# Mutating a minibinder against a cyclic nucleotide-binding domain protein

The target was a cyclic nucleotide-binding domain-containing protein from Hyphomicrobiales.

Target sequence: MTLNDDIAALSAARLFEDLSTEQLRLLAFGAERLRFAAGRTLFRQDERADCGFIVDVGAIALIRHTDRGEQRVMTAGPGMVLGQLALITETNWMTSARTETDSEVLRISRSLFRRMLAEYPQTAMAIHAQLAGDLKRLLKDIERVERGFRDAPGL

Starting binder: MSRRRRRRRRRRRLKQLFLRLRDKLLSFAKLPKVVSDGSIKGELPAESREIVKEFVAKIQRRLARYDDDSFDREAKAQYREIVAAVR

This is the structural model for those sequences.
């Protein structure tokens, strides 16, 4: 496994898709590649989050713990970012994460991400514009699911 | 697939989408402060607060269409959490 493999894994994530090769190299050099067997916990809901994870290999269940029990919210696969908000500001994990298969992730600390923003000043503007686009797409997706509710009696 | 099962799938999908919306909206709203507080050279659009207000207003309007029984307490709690977090 090489630095180029880590760069490729980072570039597959939507958050990092507009970064230059030099920026990706900085993140890849500072990132930590972690390997997990199936059934391992990456992080627990409500614990402090100070990093993000980019999934390169495997499947990771995101689980919410409620007063009604555990609910599997989704499964994260290659190219997905876990903890995007944690890269930007202090926050807690909104879900637990448990591997469903043998998995590999890149861990990026908040401090590393902030150093990349400081070294490459225009990056924050690019990410901010990307986030705006992502918000618009999410609202459209919500609207589409909402229309399904209105067409199905007995909501 | 039964109507009850389809409703559960849609409700689960909305929960996923609102969690992702929370993450993205907070990231969008907080990034300018991180840039200014961190002495990061660069300029973010002055209009970012207005964009956040626009998205919050759209979310409020959508949630107002749901009564407590149809979209349940959890979804409204997530919305309140989002509104509180972006203030």
């Amino acid at each position: 496994m090489t630095l180029n493999d880590d760069i490729a894994a980072l570039s597959a994530a939507r958050l990092f898709e507009d970064l230059s090769t030099e920026q990706l190299r900085l993140l890849a050099f500072g990132a930590e590649r972690l390997r997990f067997a199936a059934g391992r916990t990456l992080f627990r809901q409500d614990e402090r989050a100070d990093c993000g994870f980019i999934v390169d290999v495997g499947a990771i269940a995101l689980i919410r713990h409620t007063d009604r029990g555990e609910q599997r919210v989704m499964t994260a696969g290659p190219g997905m970012v876990l903890g995007q908000l944690a890269l930007i500001t202090e926050t807690n994990w909104m879900t637990s994460a448990r591997t469903e298969t043998d998995s590999e992730v890149l861990r990026i600390s908040r401090s590393l991400f902030r150093r990349m923003l400081a070294e490459y000043p225009q990056t924050a503007m690019a990410i901010h514009a990307q986030l705006a686009g992502d918000l618009k797409r999410l609202l459209k997706d919500i609207e589409r699911v909402e229309r399904g509710f209105r067409d199905a009696p007995g909501l | 697939m039964s109507r009850r099962r389809r409703r559960r799938r849609r409700r689960r999908r909305l929960k996923q989408l609102f969690l992702r919306l929370r993450d993205k909206l907070l990231s969008f709203a907080k990034l300018p402060k991180v840039v200014s507080d961190g002495s990061i050279k660069g300029e973010l659009p002055a209009e970012s607060r207005e964009i956040v207000k626009e998205f919050v207003a759209k979310i409020q309007r959508r949630l107002a269409r749901y009564d407590d029984d149809s979209f349940d307490r959890e979804a409204k709690a997530q919305y309140r959490e989002i509104v509180a977090a972006v203030r």

Every structure, gain, loss and neutral result below was computed rather than measured.

## Round 1

Arg10Ser and Phe28His made predicted affinity fall sharply. In the binder's first helix, Arg10 had rested on target Gly148 and Phe149, and Phe28 on target His128, Leu131, Ala132 and Leu135. The variant could not be placed reliably. Polar histidine probably suited that largely nonpolar patch poorly, although shortening residue 10 may also have mattered.

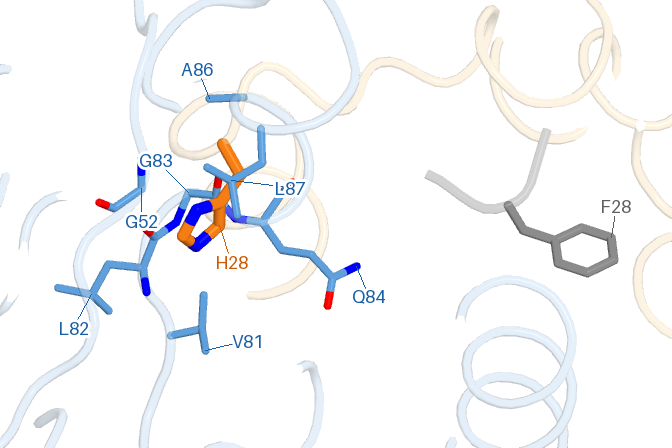
Phe28His overlaid on the earlier pose near target Val81, Leu82 and Gln84, with the old side chain gray, the new one orange and target residues blue. The close-ups each come from a single predicted structure, whose polar contacts are dashed; only those that persist from model to model count as bonds in the text.

## Round 2

With Arg13Met and Leu31Gln, the modelled interface deteriorated badly, leaving no dependable binding mode. Binder Arg13 had touched target Val145, close to the like charge of Arg144, while binder Leu31 had nestled against target Ala124, Ile127 and His128. Putting an amide there plausibly outweighed any relief from repulsion.

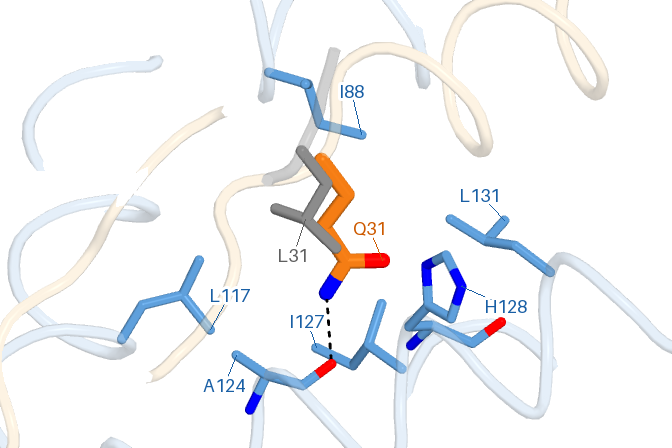
Leu31Gln beside target Ala124, Ile127 and His128.

## Round 3

Leu44Met, Ser48Pro and Glu74Tyr brought a steep fall in predicted affinity. The binder's loop residue Leu44 had lain against target Met125 and His128, whereas its Ser48 and Glu74 had only grazed the target. Proline may have disturbed the second helix, but no trustworthy complex emerged to confirm that.

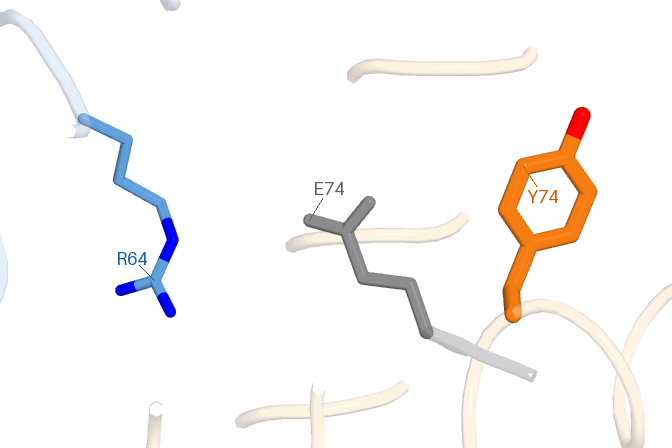
Glu74Tyr superimposed on the earlier pose, with target Arg64.

## Round 4

After Arg7Ser and Glu81Val, predicted affinity fell heavily and the binder's placement became uncertain. Its Arg7 had reached Gly154 and Leu155 at the target's tail, while its third-helix Glu81 had no persistent partner. Serine may have been too short, though the two effects could not be separated.

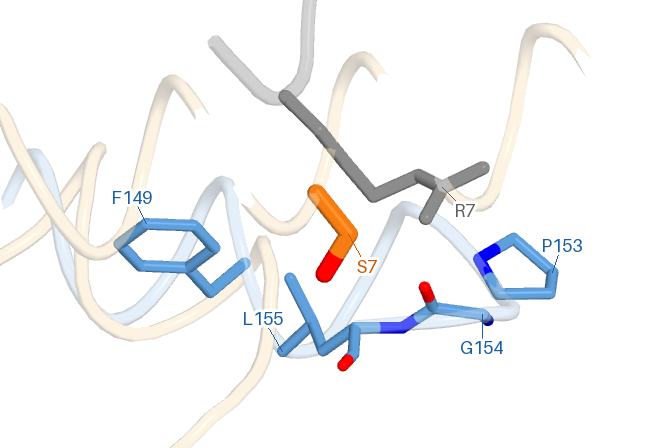
Arg7Ser overlaid on the earlier pose near target Phe149, Gly154 and Leu155.

## Round 5

Arg12Ser and Phe71Ile caused the modelled interface to deteriorate severely, with no convincing docked arrangement. Neither binder residue, one in the first helix and one in a loop, had consistently touched the target, so the contacts did not explain the loss.

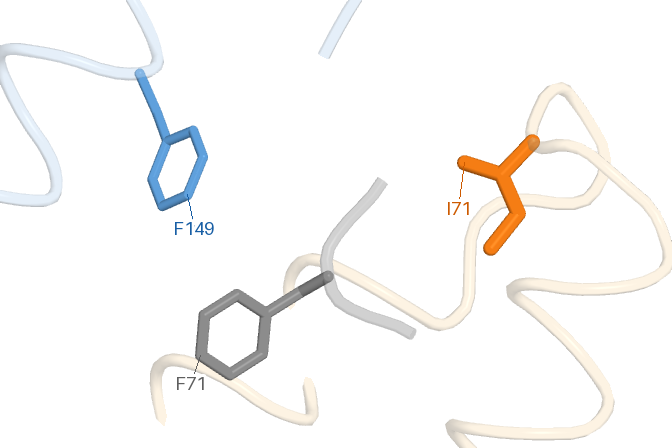
Phe71Ile placed on the earlier pose, with target Phe149.

## Round 6

Leu17Phe, Ser27Gly and Glu74Gln together sent predicted affinity far down and left the pose unresolved. Binder Leu17 had fitted against target Asp141, Ile142 and Val145, and binder Ser27 had hydrogen-bonded to target Gln84. The ring may have been too bulky, and flexible glycine may have loosened the helix.

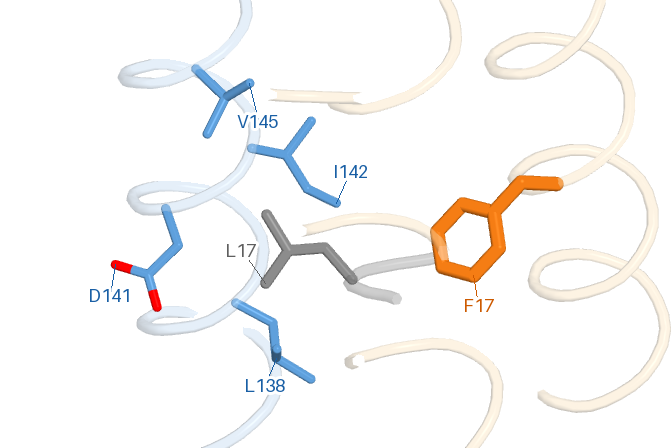
Leu17Phe overlaid on the earlier pose beside target Asp141, Ile142 and Val145.

## Round 7

With Lys15Arg and Leu44Ile, the modelled interface improved, and this variant replaced the starting design as the running best. Binder Arg15 lay against target Gln71, which lysine had only brushed. Binder Ile44 kept target His128 and exchanged Met125 for Ala124. Arginine's broader tip or isoleucine's different branching could have given a closer fit.

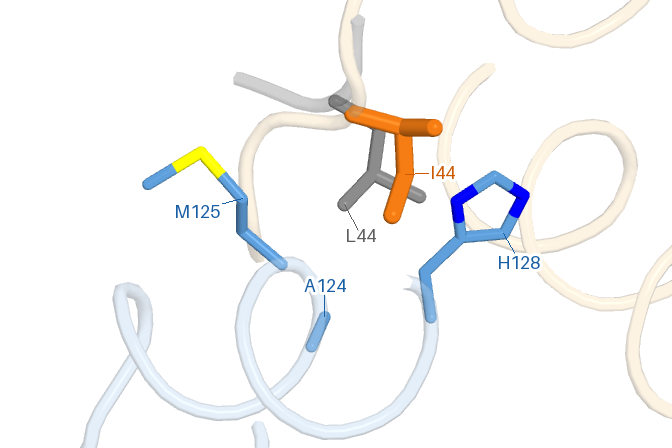
Leu44Ile with target Ala124, Met125 and His128.

## Round 8

Leu31Met and Phe71Leu lowered predicted affinity. Binder Met31 retained target Ile127 and His128 and added Ile88, Leu117 and Ala124, while binder residue 71 stayed unengaged. However, binder Asp23 lost its hydrogen bond to the target's Leu85 backbone, so the longer side chain may have gained its contacts by nudging the helix.

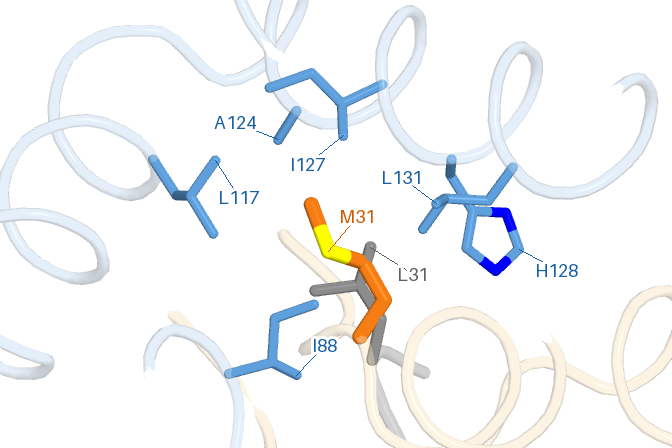
Leu31Met among target Ile88, Leu117, Ala124, Ile127 and His128.

## Round 9

On introducing Leu21Ile, Ser27Ala and Arg62Leu, the modelled interface deteriorated. Binder Ile21 sat more firmly on target Leu138 and Ile142, but binder Ala27 gave up the hydrogen bond to target Gln84. In the binder's second helix, Leu62 could not keep arginine's salt bridges to target Glu143 and Glu146. Losing that charge pairing was a plausible cause, though it was not isolated.

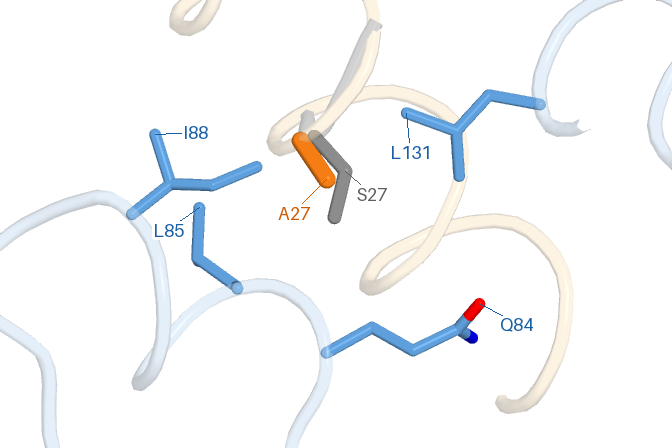
Ser27Ala near target Gln84, Leu85 and Leu131.

## Round 10

Arg7Gln and Val34Leu left predicted affinity essentially level and were not kept. Binder Gln7 touched target Phe149 just as arginine had, suggesting that this contact needed no charge. The longer binder Leu34 settled onto target Ile88, which valine had skimmed, without a net benefit.

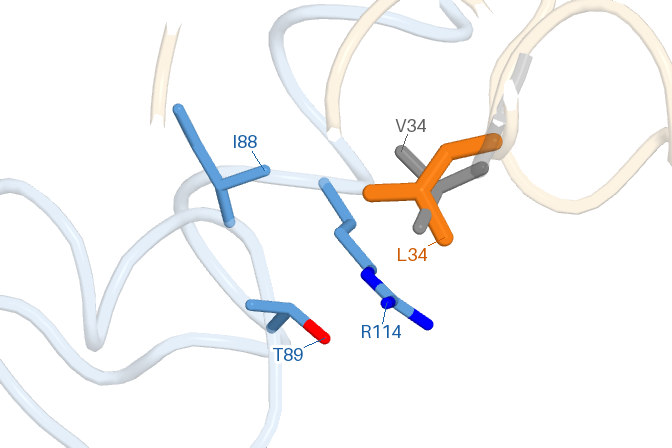
Val34Leu with target Ile88, Thr89 and Arg114.

## Round 11

Leu31Arg and Ile44Val produced a large fall in predicted affinity, and no reliable complex. Binder Leu31 had contacted target Ile127 and His128, and binder Ile44 target Ala124 and His128. A charge was probably costly in these mostly nonpolar surroundings, and the smaller valine may have left a gap.

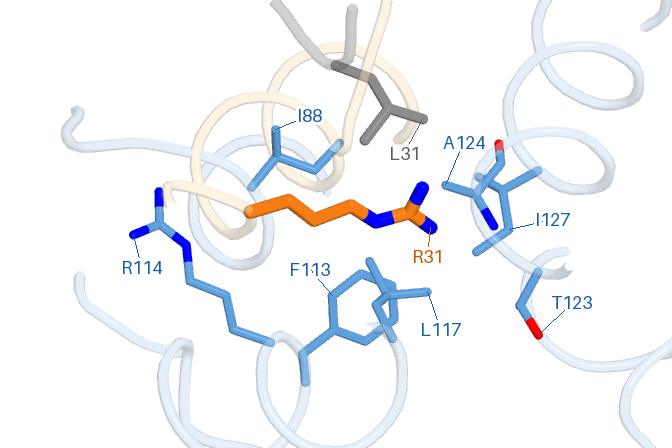
Leu31Arg superimposed on the earlier pose near target Ile88, Arg114, Leu117 and Ile127.

## Round 12

With Arg3Met, Leu17Met and Leu26Pro, the modelled interface deteriorated drastically and the binding mode became indeterminate. The original binder residues had touched, respectively, target Gly154, the Asp141 and Ile142 pair, and Leu85. Proline was the natural suspect, since it interrupts helical backbone hydrogen bonding, but either methionine could have contributed.

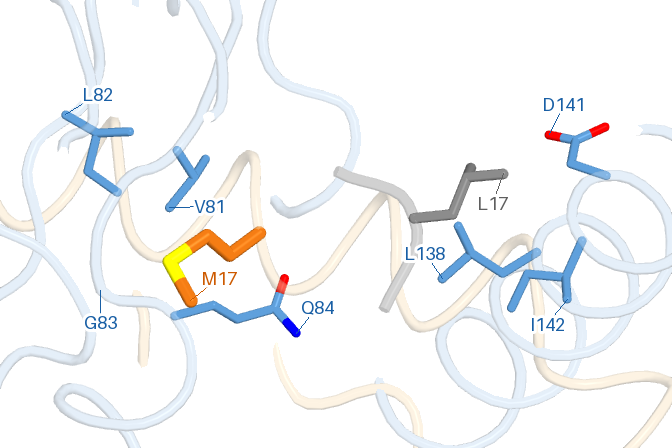
Leu17Met overlaid on the earlier pose beside target Leu138, Asp141 and Ile142.

## Round 13

Arg10Leu and Phe28Leu raised predicted affinity, and both joined the running best. Binder Leu10 covered target Val145, Gly148 and Phe149 as arginine had, but without bringing a charge to that nonpolar surface. Binder Leu28 kept target His128, Leu131 and Leu135, though a backbone hydrogen bond to His128 disappeared. Hydrophobicity thus seemed to matter more there than aromaticity. Nearby, binder Glu43 gained a backbone hydrogen bond with target Met125, and binder Ser48 bonded to target His128.

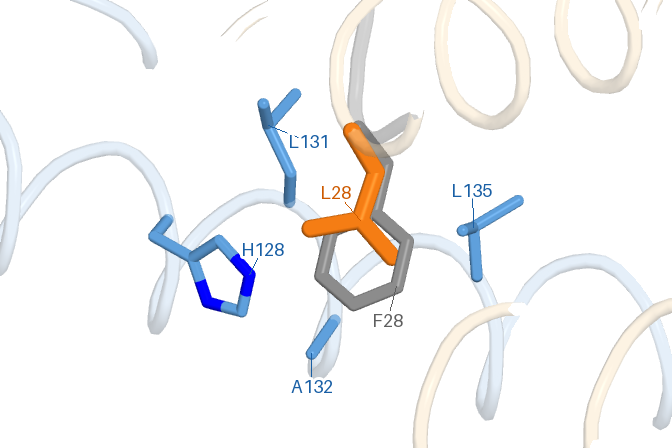
Phe28Leu against target His128, Leu131, Ala132 and Leu135.

## Round 14

Following Leu10Phe, Ile40Glu and Gly42Trp, predicted affinity fell. Binder Phe10 stayed on target Val145 and Phe149, and binder Trp42 reached target Pro121 and Gln122. But binder Glu40 lost isoleucine's contact with target Leu117, and the backbone bond from binder Glu43 to target Met125 vanished. Added charge and bulk may have unseated the loop.

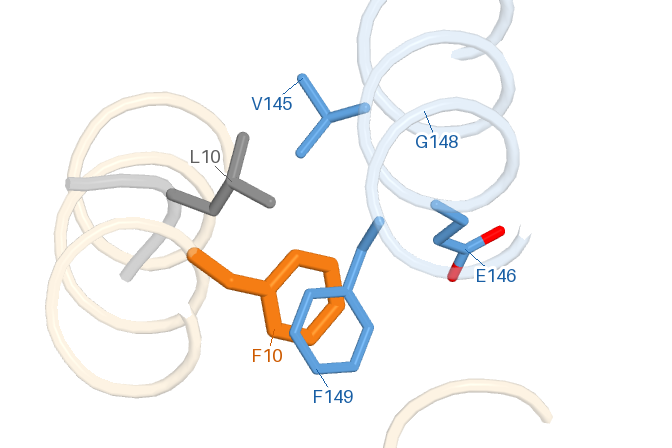
Leu10Phe with target Val145, Glu146, Gly148 and Phe149.

## Round 15

Ser27Ala, Ile44Leu and Phe71Lys improved the modelled interface, giving a new running best. Binder Ala27 kept target Leu131 but lost the bond to Gln84, which instead gained hydrogen bonds from binder Asp23. The restored binder Leu44 kept isoleucine's partners, and binder Lys71 reached target Leu155, where phenylalanine had made no lasting contact. Ser27Ala had also featured in the loss of round 9, so its companions probably mattered.

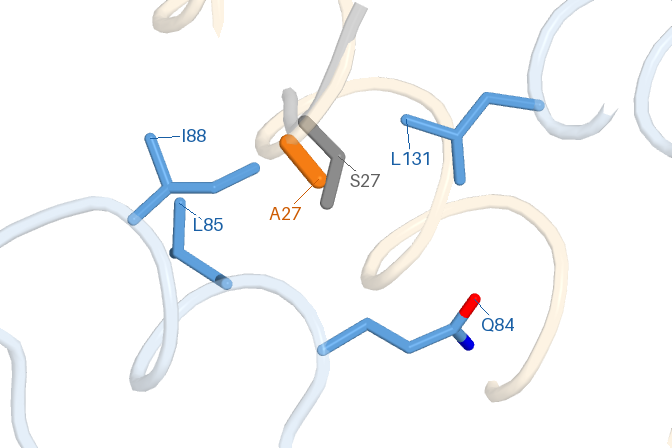
Ser27Ala beside target Gln84, Leu85, Ile88 and Leu131.

## Round 16

With Leu19His, Asp23Glu and Ser70Glu, predicted affinity held about steady, and the running best stood. Binder His19 kept target Val73 and traded Leu62, Met74 and Thr95 for Met94. Binder Glu23 preserved the bonds to the target's Gln84 and Leu85 backbone, suggesting that either carboxylate could serve. Binder residue 70 remained without a regular partner.

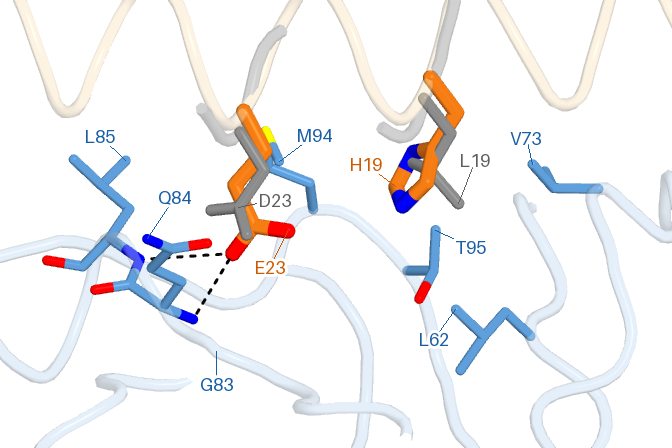
Asp23Glu and Leu19His near target Val73, Gln84, Leu85 and Met94.

## The final design and the target's preferences

The overall best came from round 15, with predicted affinity far above the start. It carried Arg10Leu, Lys15Arg, Ser27Ala, Phe28Leu and Phe71Lys.

Final binder: MSRRRRRRRLRRRLRQLFLRLRDKLLALAKLPKVVSDGSIKGELPAESREIVKEFVAKIQRRLARYDDDSKDREAKAQYREIVAAVR

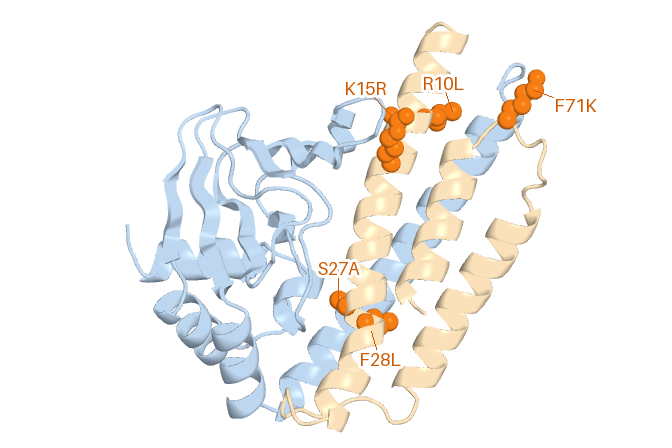
The final complex, with the target pale blue, the binder pale orange and side chains that differ from the start as orange spheres.

Mutations always came in groups, so preferences at single positions remained inferences. The predictions favored a long first helix presenting nonpolar side chains to the target's helical stretch from His128 to Phe149. Binder leucines at 10, 17, 21, 25, 28 and 31 carried that face, supported by Phe55 and by leucine or isoleucine at loop positions 40 and 44.

Around this core, the favored designs kept an acidic binder residue 23 for the target's Gln84 and Leu85 backbone, binder Lys24 for target Asp134, and binder Arg62 for target Glu143. The predictions argued against polar or charged replacements at binder positions 28, 31 and 40, phenylalanine or methionine at 17, and proline or glycine within the contacting helices. They favored matching the local chemistry over simply adding bulk.